# Designing a minibinder against a CheY-like receiver domain

The target is a CheY chemotaxis protein, or a CheY-like receiver (REC) domain, from Hyphomicrobiales.

Target sequence: MMVQQARILLAENQPLVALDFEFALCDAGYEVLGPVGELTEGLRLAEKTRPDAAVLDVQLADGHVFPLARALMAAGVPIMFVTAHVAEERIWPATFRNCPRLGKPVDPQVFRRTAAAILAARDGGETAGVAVA

Starting minibinder: MKPRYELELAFDPDDAAARAALDSVAGDVRRVFGHRIQVREEPDAVFFTFDNVTLDWMERLAEALLEKNPQARGRVAIIIRRLN

The two are predicted to dock like this:
Amino acid sequence: MMVQQARILLAENQPLVALDFEFALCDAGYEVLGPVGELTEGLRLAEKTRPDAAVLDVQLADGHVFPLARALMAAGVPIMFVTAHVAEERIWPATFRNCPRLGKPVDPQVFRRTAAAILAARDGGETAGVAVA
Amino acid sequence: MKPRYELELAFDPDDAAARAALDSVAGDVRRVFGHRIQVREEPDAVFFTFDNVTLDWMERLAEALLEKNPQARGRVAIIIRRLN
């Protein structure tokens, strides 16, 4: 029996970090869409594909990721954030308060569990904002 | 069988600029991938082993390292080998 592979959109502007996250997602059995380093590229990718979830860095090469995050949320795509700025609550729109946020450097086990959790909640409605350190 | 690859960073240890470039490139590898690599050091090279990666991933890693460290061009040789 072939299980259809979940497709994760990855937005991260640092190429080495993007490779590390891509590896972690592929090792967990997911297909990675991207990685993209620019908001503009991410918006195009999100429109042209149907991601099952997204892993988003807040700061991209051409601006903050929030317009992409809003578009994905409007499409019903569960989102997790990875960022160096997890503690800066003042930059976070209230819209995303229930999306998990992971601080860089990210614990690989926490990263993998968080990705699995947002995918599982997509099917059962358990995406309640799990803040993971 | 999951692929294993080795990244070799070879340099002239008697050239101070080459050593500085090596330290910068190797430092980036350790900083980003230290949680998943094994490292072996020799006087004229550093070797990193990556498990469960593809050749394409390794080639993109090498390119990203040189883009971030342009001073390494012509000073650090980056060599990719399949180990299994």

The structures and binding effects described here all come from prediction, so they are plausible estimates rather than measurements.

## 1. A64Y

The starting design is the current lead. Its A64, in helix 2, only grazes the target's P15, L16 and L19, and the mutation A64Y puts a large aromatic ring there.

Predicted affinity falls, and the mutation is dropped. The tyrosine rests against the target's P15 and L16, but the binder's D28 loses its contact with L16. The ring may be shifting its neighbors, so that filling one gap opens another.

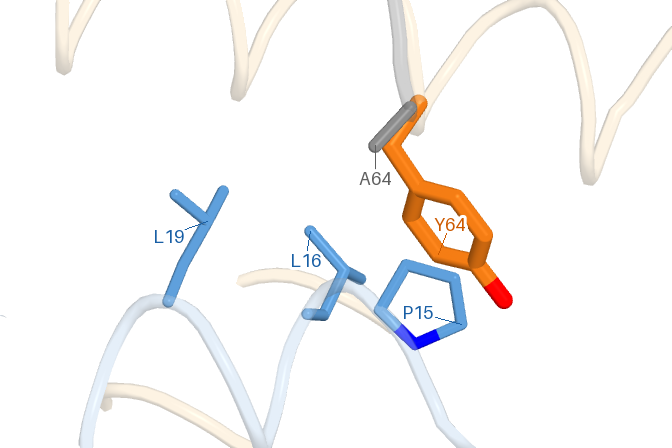
The binder's A64Y beside target residues P15, L16 and L19, with the old side chain in gray, the new one in orange and the target's residues in blue. Each close-up shows one of several predicted models, with close polar atoms joined by dashes; the description keeps to bonds found in a majority of the models.

## 2. R60T

The binder's R60, also in helix 2, lies against the target's L19 and forms a salt bridge with its E22. R60T substitutes a short, neutral side chain.

The modelled interaction gets much weaker, so R60 stays. The mutant cannot be placed on the target with confidence, which leaves no new contacts to interpret. Arginine combines a hydrocarbon stem suited to leucine with a positive tip suited to glutamate, and threonine probably replaces neither.

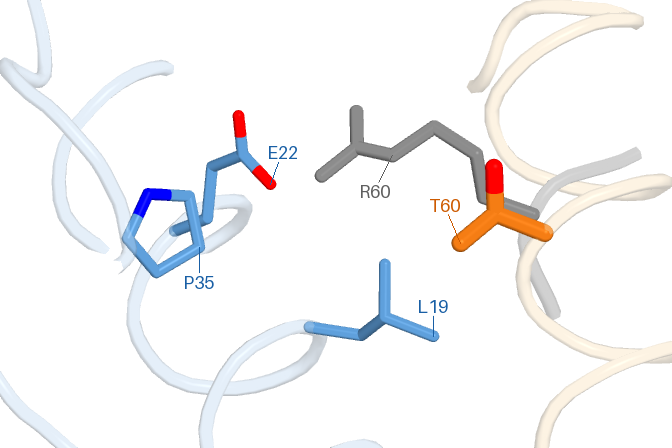
R60T on the binder, with target residues L19, E22 and P35.

## 3. N52R

N52 sits in a binder loop and hydrogen-bonds to the target's D27. N52R makes this side chain longer and positively charged.

Predicted affinity rises, and this design becomes the current lead. R52 forms a salt bridge with D27 and also leans on the target's F23. The likely benefit is that the aspartate now has an oppositely charged partner in place of a neutral one.

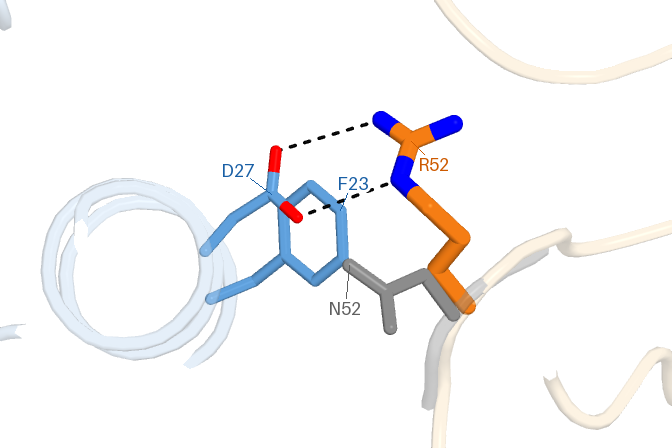
N52R on the binder, with target residues F23 and D27.

## 4. F33W

In the current lead, F33 of helix 1 touches the target's L16 and D20. F33W enlarges its aromatic ring system.

The result is a steep fall in predicted affinity, and F33 is kept. No reliable bound arrangement emerges, so contacts cannot show the cause. One possibility is that tryptophan is too wide for the space phenylalanine occupies.

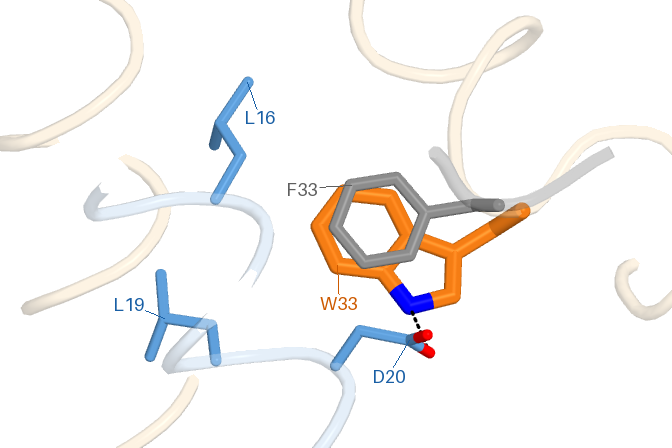
F33W on the binder, with target residues L16, L19 and D20.

## 5. V32S

The binder's V32, in helix 1, rests against the target's L16. V32S makes this position smaller and polar.

The modelled interaction weakens sharply, and the design is set aside. Serine only brushes the target's L16 and D20, although the binder's F33 gains contact with the target's L19. The exposed leucine at target position 16 seems to need more nonpolar cover than serine can supply.

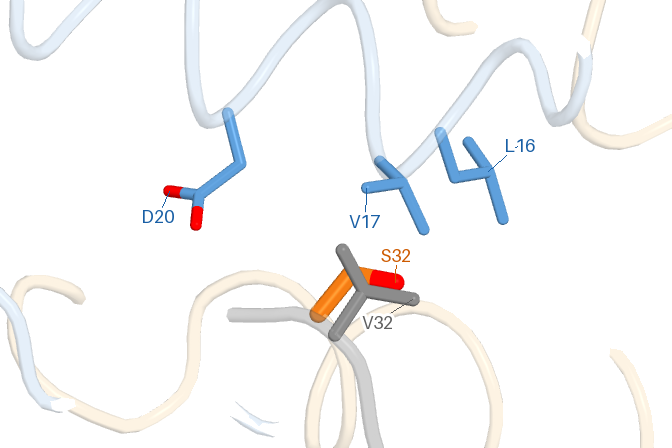
V32S on the binder, with target residues L16, V17 and D20.

## 6. R52P

The binder's loop residue R52 pairs with the target's D27 and touches its F23. R52P introduces an uncharged ring that restricts the backbone.

Predicted affinity drops a long way, so arginine remains. Proline makes only glancing contact with F23, and the salt bridge is gone. New contacts from the binder's V32 to the target's D20, and from the binder's D51 to F23, do not compensate. The missing charge probably matters, and proline may also reshape the loop.

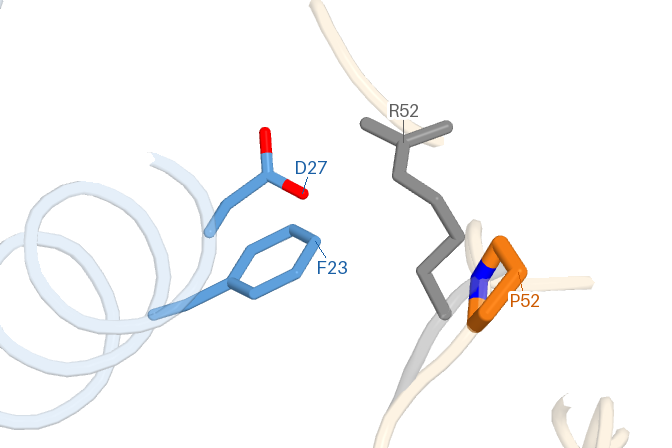
R52P on the binder, with target residues F23 and D27.

## 7. R60N

R60N places a short amide in helix 2, where the binder's arginine covers the target's L19 and pairs with its E22.

This design has a far weaker modelled interaction and is discarded. Asparagine scarcely reaches L19 and forms no salt bridge. The binder's V32 and F33 pick up contacts with the target's D20 and L19, respectively, without making up the difference. Taken with R60T, this suggests that the position needs length, positive charge or both.

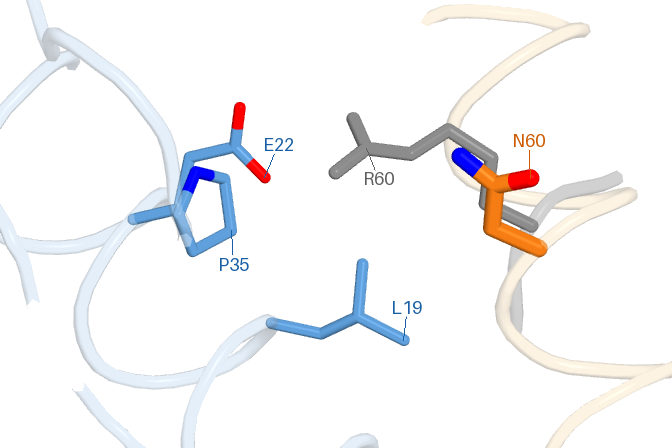
R60N on the binder, with target residues L19, E22 and P35.

## 8. R36E

R36, in a binder loop, forms a salt bridge with the target's D20 and lies against its F23. R36E reverses the charge.

Predicted affinity goes down, and the current lead is unchanged. Glutamate keeps the contact with F23 but brings a negative charge close to D20. Exchanging attraction for repulsion is the likely cost, perhaps softened by the retained packing.

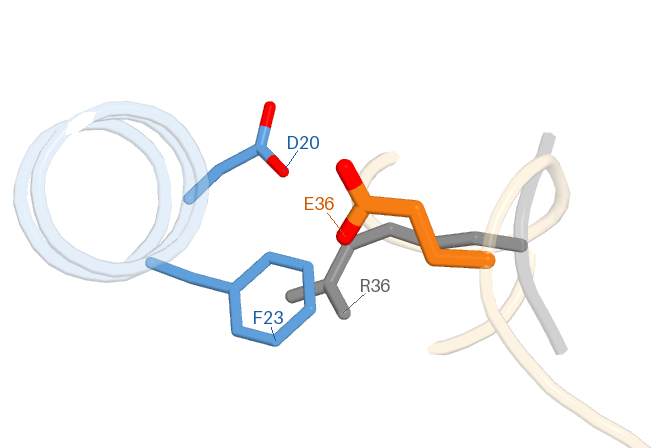
R36E on the binder, with target residues D20 and F23.

## 9. W57Q

The binder's W57, in helix 2, touches the target's L19 and F23 and hydrogen-bonds to the backbone of L19. W57Q replaces its bulky rings with a flexible amide side chain.

The modelled interaction gets stronger, making this the current lead, with R52 and Q57 together. Glutamine stays against F23 and hydrogen-bonds to the target's E22. Elsewhere, the binder's F33 gains contacts with L19 and F23, and its R36 hydrogen-bonds to the backbone of the target's D20, while its R52 moves off F23. The new hydrogen bond to E22 may help, and removing bulk may let helix 1 settle more closely against the target.

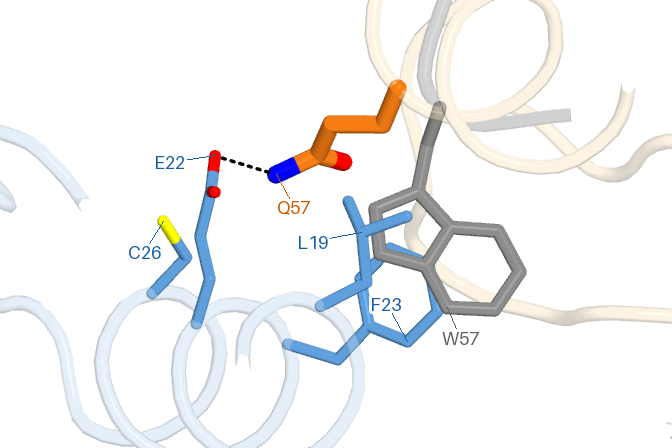
W57Q on the binder, with target residues L19, E22, F23 and C26.

## 10. Q57V

In helix 2, the binder's Q57 now hydrogen-bonds to the target's E22 and touches its F23. Q57V makes it short, branched and nonpolar.

Predicted affinity falls substantially, so Q57 is retained. Valine still meets F23 but cannot bond with E22. Being smaller than tryptophan is evidently not enough, and glutamine's reach and polar tip probably contribute to its advantage.

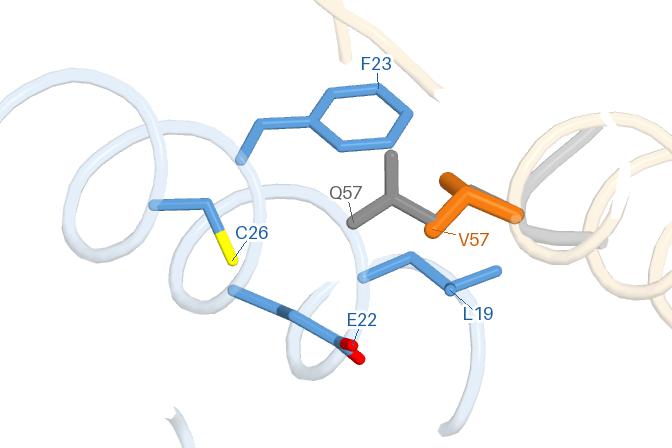
Q57V on the binder, with target residues L19, E22, F23 and C26.

## 11. L61I

The binder's L61, in helix 2, sits against the target's L19. L61I preserves size and hydrophobicity while moving the branch nearer the backbone.

The modelled interaction becomes far weaker, and leucine stays. Isoleucine contacts the target's F23 instead of L19, and the binder's R52 loses packing against the target's D27. Side-chain shape appears to matter here, and isoleucine is also generally less comfortable in a helix.

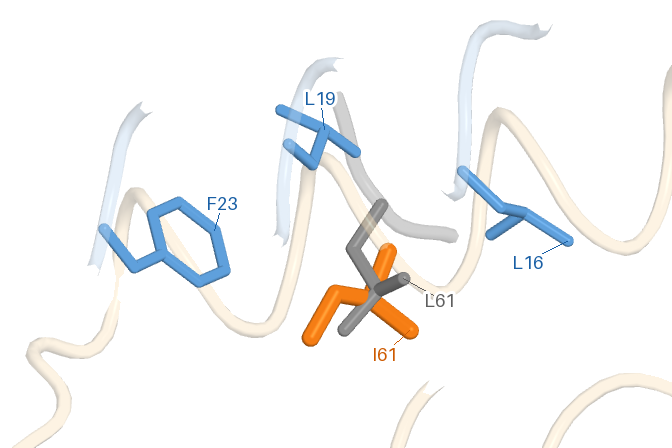
L61I on the binder, with target residues L16, L19 and F23.

## 12. F50I

In the current lead, F50 on strand 3 meets the target's F23. F50I exchanges its flat ring for a smaller aliphatic group.

A large drop in predicted affinity rules this design out. Isoleucine hardly reaches F23. The binder's H35 loses its hydrogen bond to the target's D20 and its contact with the target's P108, and the binder's R36 lets go of the D20 backbone. Contacts do appear from R36 to the target's A24 and from the binder's K68 to the target's L16. These scattered changes suggest that F50 helps position the surrounding interface as well as covering F23.

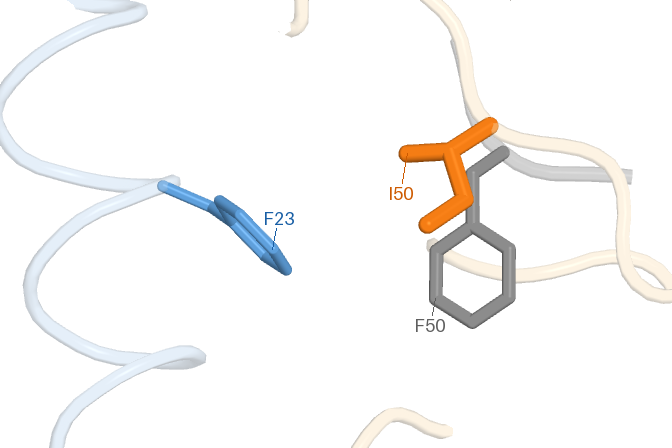
F50I on the binder, with target residue F23.

## 13. F33L

The binder's F33, in helix 1, now spans the target's L16, L19, D20 and F23. F33L keeps it hydrophobic but removes the ring.

The modelled interaction gets weaker, and the mutation is not kept. Leucine holds on to D20 and F23 but no longer reaches L16 or L19. Since tryptophan also lowered predicted affinity, phenylalanine seems to offer a useful balance of reach and bulk.

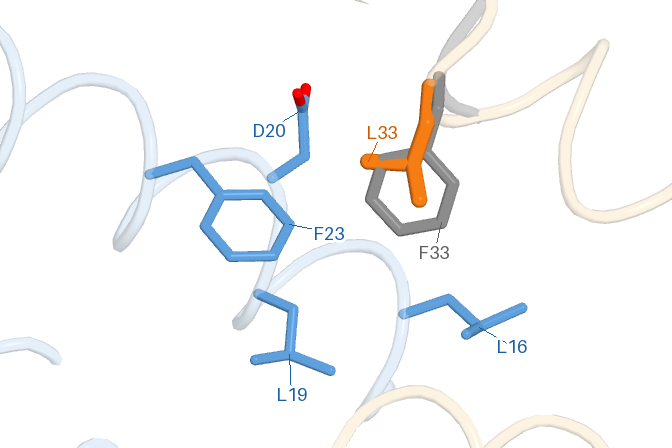
F33L on the binder, with target residues L16, L19, D20 and F23.

## 14. V32Y

V32, in the binder's helix 1, contacts the target's L16 and D20 in the current lead. V32Y introduces a large ring bearing a hydroxyl group.

Up goes the predicted affinity, and Y32 joins R52 and Q57 in the current lead. Tyrosine lies across the target's L16 and V17. The binder's R36 gives up its salt bridge and backbone hydrogen bond with D20 and pairs with the target's D27, while the binder's H35 leaves the target's P108. Broader nonpolar coverage is a plausible reason for the gain and fits the loss seen with serine, though the loop's rearrangement may also contribute.

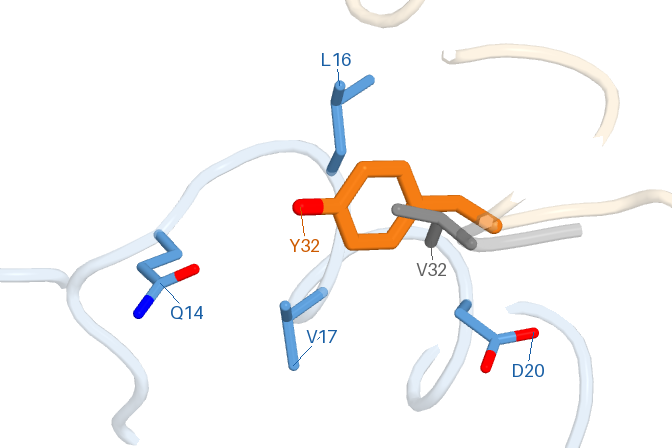
V32Y on the binder, with target residues Q14, L16, V17 and D20.

## 15. R52I

The binder's R52 still forms a salt bridge with the target's D27, now alongside R36. R52I makes this loop position hydrophobic.

Predicted affinity declines, so R52 is kept. Isoleucine only skims D27, and the binder's H35 loses its hydrogen bond to the target's D20. Arginine has now outperformed asparagine, proline and isoleucine here, which points to the value of a long, positive side chain.

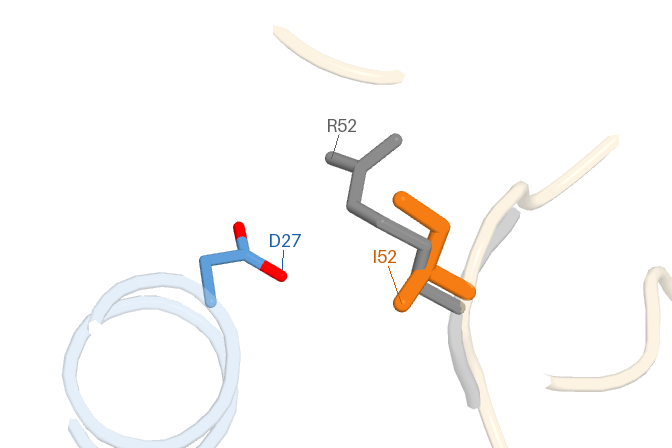
R52I on the binder, with target residue D27.

## 16. H35Q

H35, in a binder loop, hydrogen-bonds to the target's D20. H35Q replaces its ring with a flexible amide that can also donate hydrogen bonds.

The modelled interaction is greatly weakened, and histidine stays. Glutamine finds no consistent partner on the target, although the binder's A64 gains contact with the target's P15. Histidine's more rigid ring may hold a donor in a position that glutamine does not maintain.

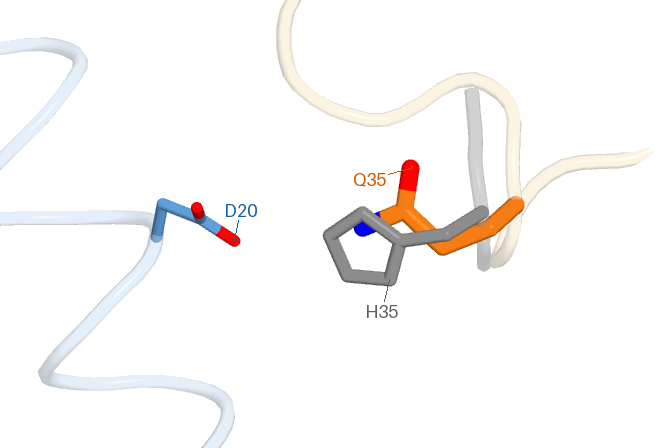
H35Q on the binder, with target residue D20.

## 17. H35N

H35N puts a shorter amide at the same loop position, where the binder's histidine bonds with the target's D20.

Predicted affinity falls steeply, leaving the current lead in place. Asparagine misses D20 and only grazes the target's P108, while the binder's F50 loses contact with the target's F23. Neither amide reproduces the hydrogen bond, so histidine's geometry, or perhaps its ability to carry a positive charge, seems important.

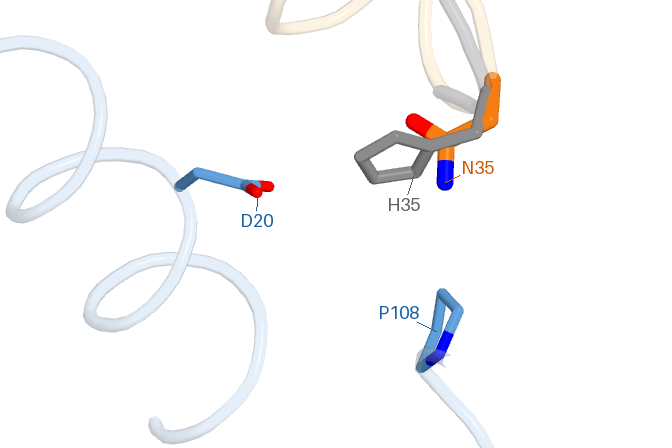
H35N on the binder, with target residues D20 and P108.

## 18. R36G

The binder's loop residue R36 lies against the target's F23 and pairs with its D27. R36G removes the side chain altogether.

The modelled interaction gets much weaker, and R36 is retained. Glycine makes no lasting contact with the target, and the binder's H35 loses its bond to the target's D20. The binder's A64 and K68 gain contacts with the target's P15 and L16, respectively, but these do not offset the loss. Glycine gives up both charge and packing and may loosen the loop, whereas glutamate, in an earlier background, at least kept the contact with F23.

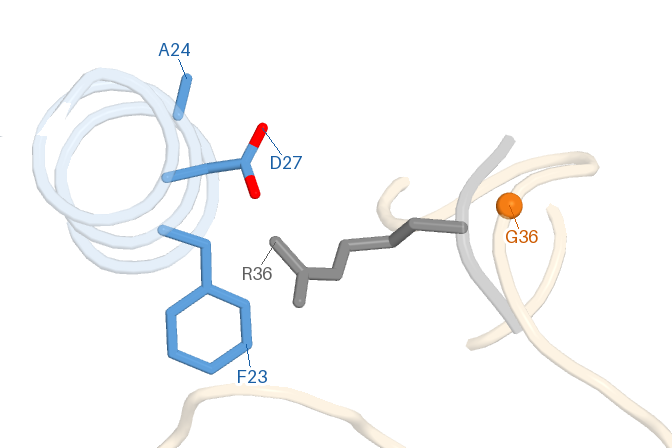
R36G on the binder, with target residues F23, A24 and D27.

## The resulting design

The best design overall is design 14, which carries V32Y, N52R and W57Q. Its predicted affinity is far higher than that of the starting design, and its interface is modelled with confidence.

Final minibinder: MKPRYELELAFDPDDAAARAALDSVAGDVRRYFGHRIQVREEPDAVFFTFDRVTLDQMERLAEALLEKNPQARGRVAIIIRRLN

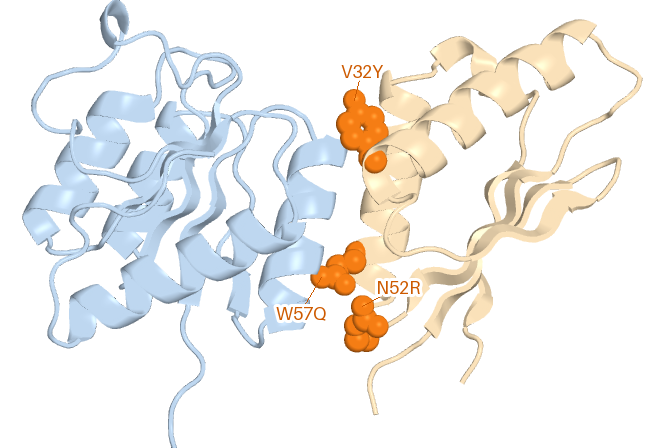
The final complex, with the target in pale blue, the binder in pale orange and the side chains that differ from the start as orange spheres.

## What this target wants from a binder

The predictions favor a binder that covers the target's nonpolar helical residues L16, V17, L19 and F23 while supplying partners for the acidic D20, E22 and D27 beside them.

For the nonpolar surface, they favor tyrosine at binder position 32 over L16 and V17, phenylalanine at 33 across L16, L19 and F23, phenylalanine at 50 against F23, and leucine at 61 against L19. The binder's A64 and L65 add cover on L16, and its V53 on F23, although V53 and L65 were never varied.

For the acidic residues, they favor long, positive side chains and well-placed hydrogen-bond donors. Arginines at binder positions 36 and 52 pair with the target's D27, and histidine at 35 bonds with D20. Glutamine at 57 and arginine at 60 both engage E22 while also lying against F23 and L19, respectively.

The predictions argue against shortening or neutralizing these arginines, placing a negative charge at binder position 36, or using a small polar residue at 32. Extra bulk helps only in the right place: an aromatic ring is favored at 32, but tyrosine at 64 and tryptophan at 33 or 57 are not. Even swaps that look conservative, such as leucine at 33, isoleucine at 50 or 61, and an amide at 35, lower predicted affinity.